A lysine on one helix, with a glutamate a turn before it and an isoleucine beside it, is the most distinctive residue of this site on the target, a PH domain-containing protein. The binder was an antibody Fv, numbered here sequentially along each chain.

Target: MERSTSAMKQEEWIKNLKLAIIKEDIESIASLIKTLDPHQGKLEEIRALLQEAIKIVSSKKESIAQDIKKLQRASKYIK

Starting design: VH: QVQLVESGAEVKKPGSSVKVSCKASGGSLSNYSISWVRQAPGRGLEWMGRFSFLLDYLNYAQNFPGRVTITADKSTSTVYMELRSLTSDDTAVYYCARDKNGSGLDVWGQGTMVTVSS VL: AIRMTQSPSTLSASVGDRVTITCRASQTVYKSLAWYQQKPGKAPKLLIYDASKLQSGVPSRFSGSGSGTEFTLTISSLQPDDFATYYCQQNRISYPWTFGQGTRLEIK

Every structure and outcome below was a model's prediction, and none was tested experimentally. Each variant was compared with the parent sequence, the best design up to that point. The starting design could not be placed on the target with confidence.

## Variant 1: heavy-chain Y57M and N101H

Predicted affinity following heavy-chain Y57M and N101H turned out lower. These removed an aromatic ring from CDR-H2 and added one to CDR-H3. Without a reliable pose, neither could be tied to a contact.

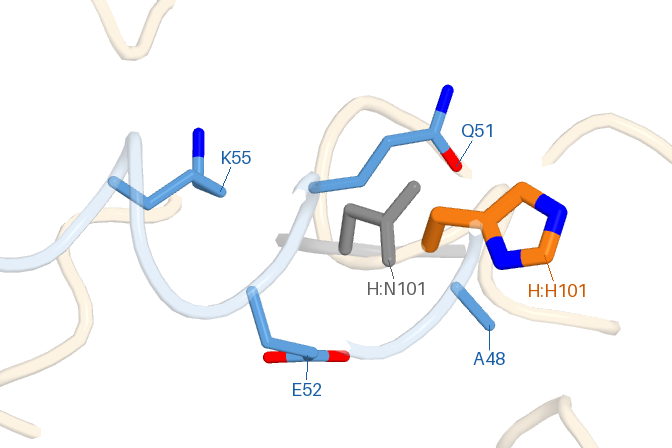
Heavy-chain N101H with target Ala48, Gln51, Glu52 and Lys55, showing the old side chain in gray, the new in orange and target residues in blue. Here and below, any dashes link polar atoms that lie close in one sampled model; the discussion ignores those that don't recur across predictions.

## Variant 2: heavy-chain L54D and light-chain I93E

Heavy-chain L54D with light-chain I93E gave a predicted affinity loss. Both replaced hydrophobic side chains with acids, in CDR-H2 and CDR-L3 respectively. Carboxylates are costly to bury, but the pose remained too uncertain to confirm that explanation.

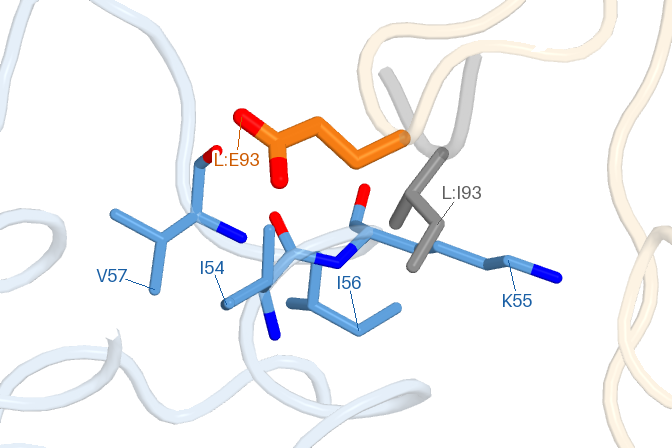
Light-chain I93E with target Lys55 and Ile56, the old binder overlaid on the new pose.

## Variant 3: heavy-chain L54F

Engineered into the parent sequence, heavy-chain L54F loosened predicted binding. No dependable contacts emerged, but since phenylalanine is also nonpolar, hydrophobicity alone seemed insufficient here.

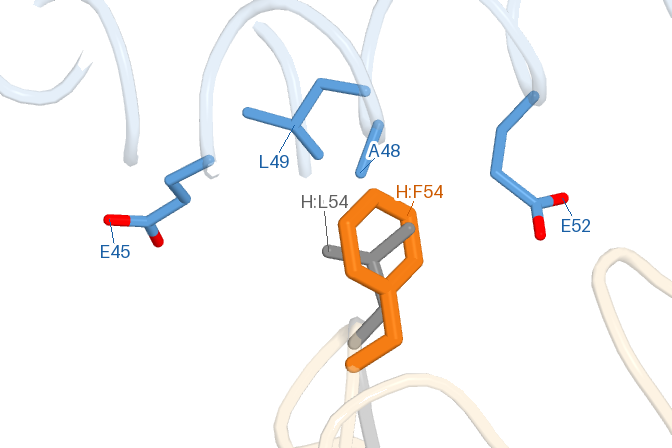
Heavy-chain L54F with target Glu45, Ala48, Leu49 and Glu52.

## Variant 4: light-chain D50N and S94T

Modelled affinity after light-chain D50N and S94T came out lower. The first removed a charge from CDR-L2, and the second added a methyl group in CDR-L3. The unsettled pose explained neither.

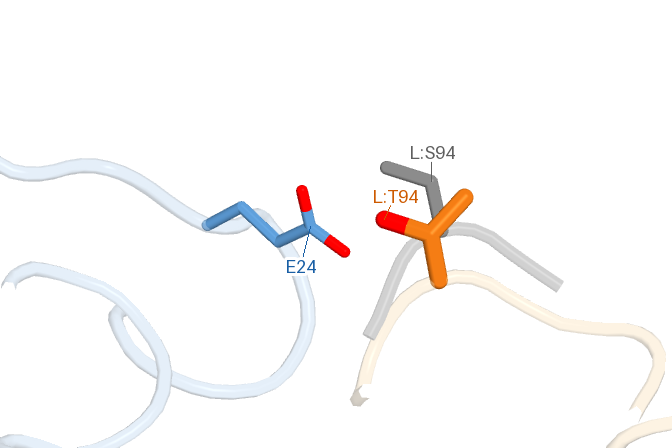
Light-chain S94T with target Glu24.

## Variant 5: heavy-chain R50H and G102Q

The heavy-chain R50H and G102Q variant showed a computed drop in affinity. CDR-H2 lost a long cationic side chain, while a flexible CDR-H3 glycine became polar glutamine. Their effects could not be separated, and placement stayed uncertain.

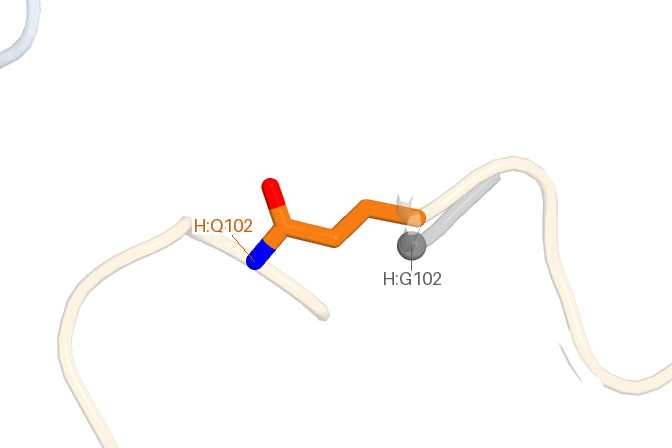
Heavy-chain G102Q, the old binder overlaid on the new pose, with no target residue near enough to draw.

## Variant 6: heavy-chain L55D

Introducing heavy-chain L55D weakened predicted binding. A short acid replaced this CDR-H2 leucine, and there was still no trustworthy interface to interpret.

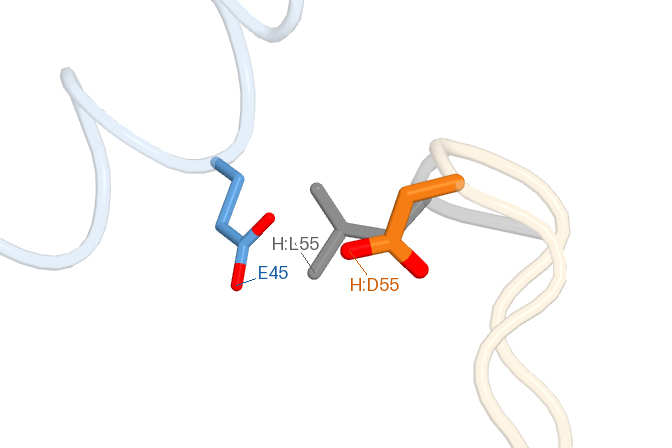
Heavy-chain L55D with target Glu45, the old binder overlaid on the new pose.

## Variant 7: heavy-chain L55H and light-chain I93L

Expected affinity following heavy-chain L55H and light-chain I93L was lower. One introduced a polar ring, and the other merely moved a side-chain branch. The model offered no firm contacts for either.

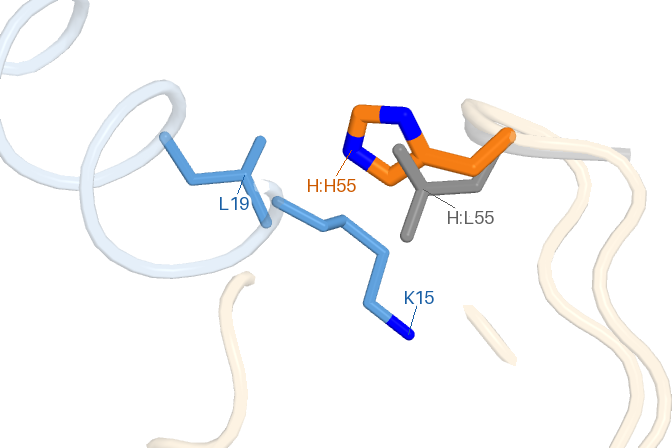
Heavy-chain L55H with target Lys15 and Leu19, the old binder overlaid on the new pose.

## Variant 8: heavy-chain L55E

Heavy-chain L55E brought a predicted affinity loss, again without a secure pose. Glutamate reaches further than aspartate, yet both fared worse than leucine, suggesting that the position favored a nonpolar group.

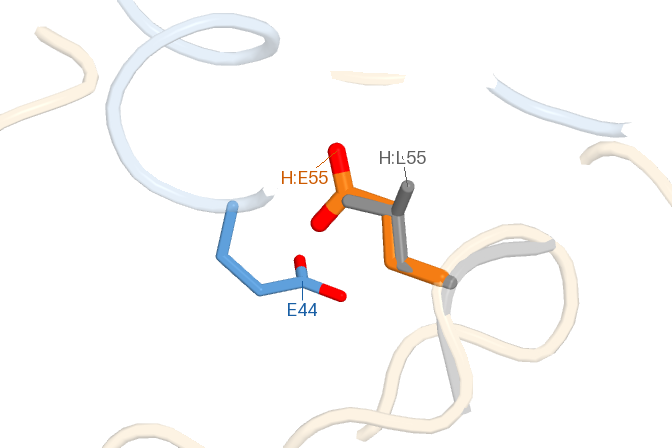
Heavy-chain L55E with target Glu44, the old binder overlaid on the new pose.

## Variant 9: heavy-chain L54I and Y57V

Built into the parent sequence, heavy-chain L54I and Y57V loosened modelled binding. Both put beta-branched side chains into CDR-H2, and valine was much smaller than the tyrosine it replaced. The pose was too doubtful to reveal a cause.

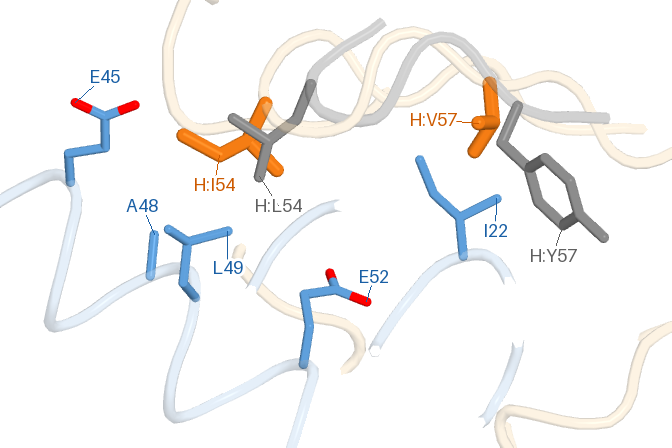
Heavy-chain L54I and Y57V with target Ile22, Ala48, Leu49 and Glu52.

## Variant 10: light-chain I93P

Predicted affinity following light-chain I93P turned out higher. The complex now had a credible pose, with the proline resting against target Glu24 and Ile56. Proline restricts its own backbone, so it may have held CDR-L3 in a suitable shape while offering a compact nonpolar surface. This variant became the parent sequence.

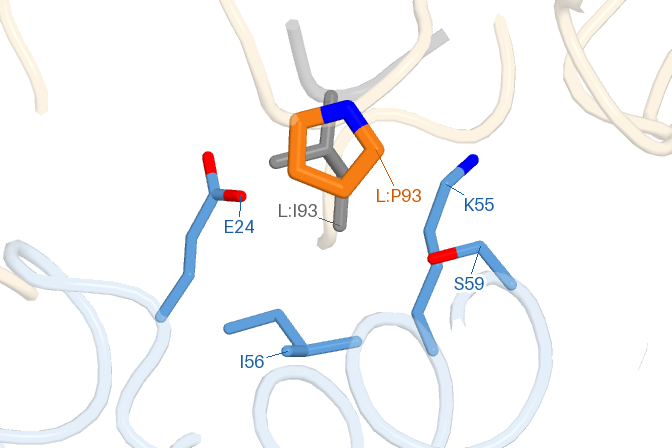
Light-chain I93P with target Glu24, Lys55, Ile56 and Ser59.

## Variant 11: heavy-chain G102L

Heavy-chain G102L gave a large predicted affinity gain. Glycine had offered only a backbone hydrogen bond to target Lys55, whereas leucine packed against both Glu52 and Lys55. Charged residues have nonpolar methylene stems, and covering these probably helped. The neighboring heavy-chain Asn101 gave up a hydrogen bond to target Gln51 and exchanged its backbone bond to Glu52 for a side-chain one. Leu102 was carried forward.

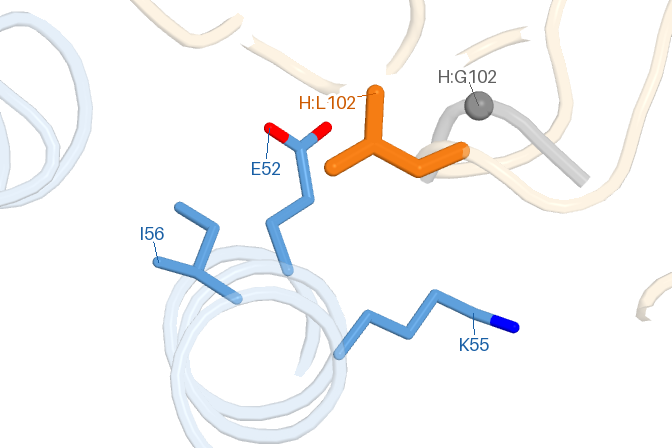
Heavy-chain G102L with target Glu52, Lys55 and Ile56.

## Variant 12: heavy-chain N31V and light-chain Y30R

Added to the parent sequence, heavy-chain N31V and light-chain Y30R tightened predicted binding. In CDR-H1, asparagine had touched only target Ala48, while valine also reached Glu44 and Glu45. In CDR-L1, tyrosine had lain against target Ser59 and Lys60; arginine instead met Ser58 and Glu62, forming a salt bridge with the latter. Light-chain Pro93 also gained contact with Ser59. Broader packing, charge pairing or both could have been responsible, and both substitutions were kept.

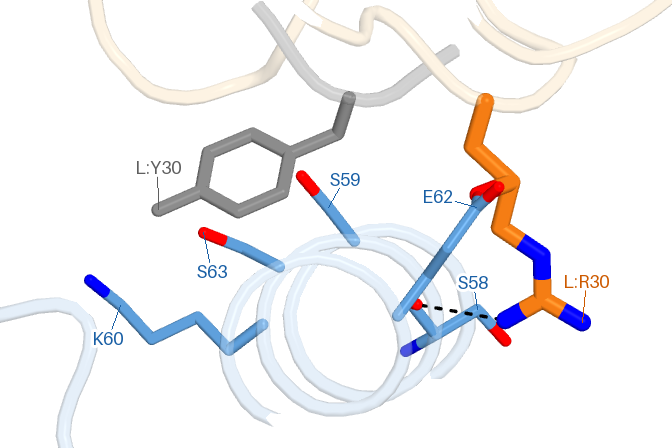
Light-chain Y30R with target Ser58, Ser59, Lys60 and Glu62.

## Variant 13: heavy-chain Y57W and light-chain P93L

Computed affinity following heavy-chain Y57W and light-chain P93L was much lower. Tryptophan touched target Ile22, as tyrosine had. Leucine, however, left the proline's patch of Lys55, Ile56 and Ser59 for Ile21.

Heavy-chain Asp99 also came near the like-charged target Glu52. Light-chain Arg30 lost its packing on Ser58 and Glu62, though it gained a salt bridge to Glu24. These shifts were consistent with proline organizing the interface, but the bulkier tryptophan may have contributed. The parent sequence was retained.

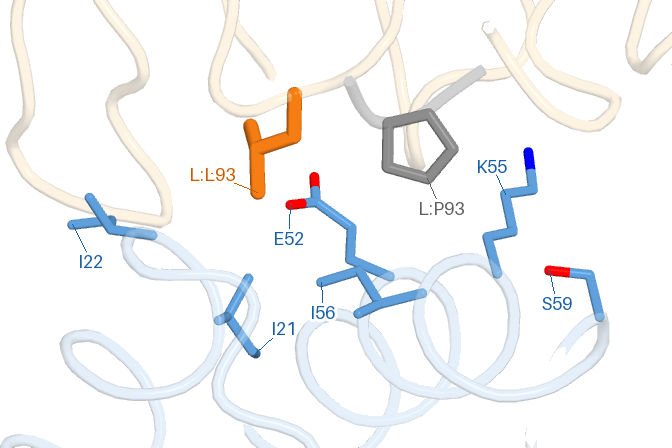
Light-chain P93L with target Ile21, Lys55, Ile56 and Ser59.

## Variant 14: heavy-chain L102F

The heavy-chain L102F variant showed a predicted affinity loss. Phenylalanine kept leucine's packing on target Glu52 and Lys55, along with the backbone hydrogen bond to Lys55 present in this parent sequence. However, heavy-chain Asn101 lost its Ala48 contact and Glu52 hydrogen bond, bonding to Gln51 and Lys55 instead, and heavy-chain Val31 lost Glu45. The larger ring apparently disturbed its neighbors without reaching any new partner, and leucine stayed.

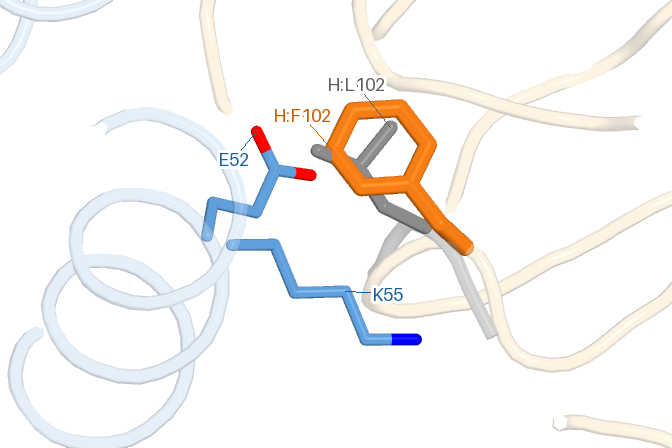
Heavy-chain L102F with target Glu52 and Lys55.

## Variant 15: heavy-chain L55H

Engineered alone into the current parent sequence, heavy-chain L55H greatly loosened predicted binding. Leucine had packed against target Lys18, Ile21 and Ile22. Histidine lost Ile21 and formed a hydrogen bond to Glu52, while heavy-chain Asn101 and Val31 shifted as in the previous variant. The new bond seemingly could not repay the lost hydrophobic fit, in keeping with the earlier polar substitutions here.

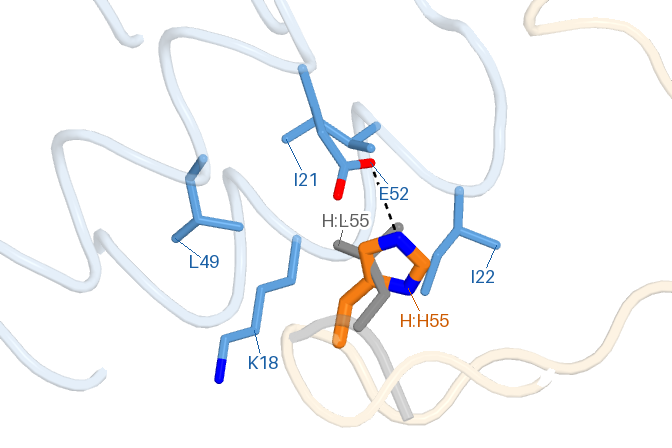
Heavy-chain L55H with target Lys18, Ile21, Ile22 and Glu52.

## Variant 16: heavy-chain L54K

Predicted affinity following heavy-chain L54K turned out much lower. Leucine had nestled against target Ala48, Leu49 and Glu52, its backbone hydrogen-bonded to Lys18. With lysine, the pose was no longer reliable, despite nearby target glutamates. Burying a charge may have been costly, and the earlier loss with phenylalanine suggested that shape mattered too.

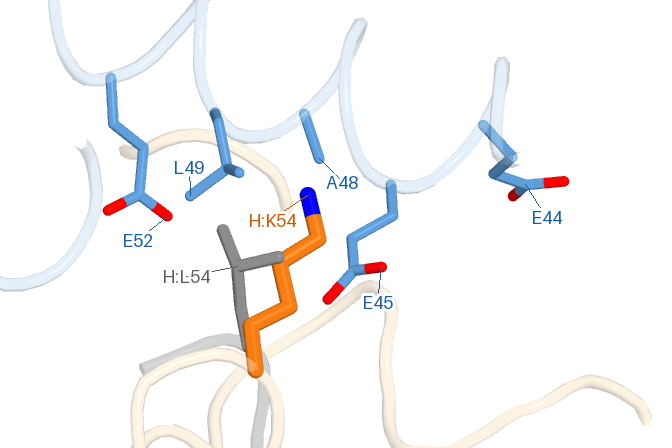
Heavy-chain L54K with target Glu45, Ala48, Leu49 and Glu52, the variant overlaid on the earlier design's pose.

## The resulting design

Variant 12 was the best overall, carrying heavy-chain N31V and G102L and light-chain Y30R and I93P. Its predicted binding was far stronger than the starting design's, and its interface was modelled with confidence.

Final design: VH: QVQLVESGAEVKKPGSSVKVSCKASGGSLSVYSISWVRQAPGRGLEWMGRFSFLLDYLNYAQNFPGRVTITADKSTSTVYMELRSLTSDDTAVYYCARDKNLSGLDVWGQGTMVTVSS VL: AIRMTQSPSTLSASVGDRVTITCRASQTVRKSLAWYQQKPGKAPKLLIYDASKLQSGVPSRFSGSGSGTEFTLTISSLQPDDFATYYCQQNRPSYPWTFGQGTRLEIK

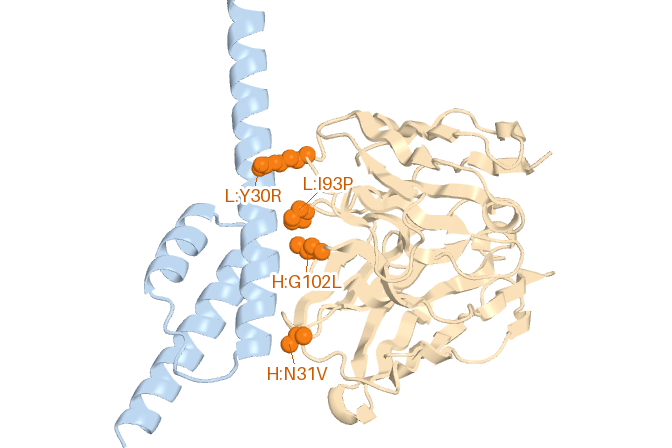
The whole final complex, with the target pale blue, the binder pale orange and side chains differing from the start as orange spheres.

The predictions favored leucine at three heavy-chain positions: 54 against target Ala48 and Leu49, 55 against Ile21 and Ile22, and 102 across Glu52 and Lys55. They also favored compact, rigid proline at light-chain 93, beside target Ile56. Heavy-chain Val31 near target Glu44 and Glu45 and light-chain Arg30 opposite Glu62 were supported only as a pair.

Polar partners completed the modelled interface, though none was tested alone. Target Lys55 formed a salt bridge with light-chain Asp50 and a hydrogen bond with heavy-chain Ser103, while Glu52 bonded to heavy-chain Asn101 and Glu24 to light-chain Ser94.

The predictions argued against charged or polar side chains at heavy-chain 54 and 55, and against aromatic bulk at 54 and 102. On this highly charged target, they favored well-fitted aliphatic side chains at the center, with complementary charges and hydrogen bonds around them.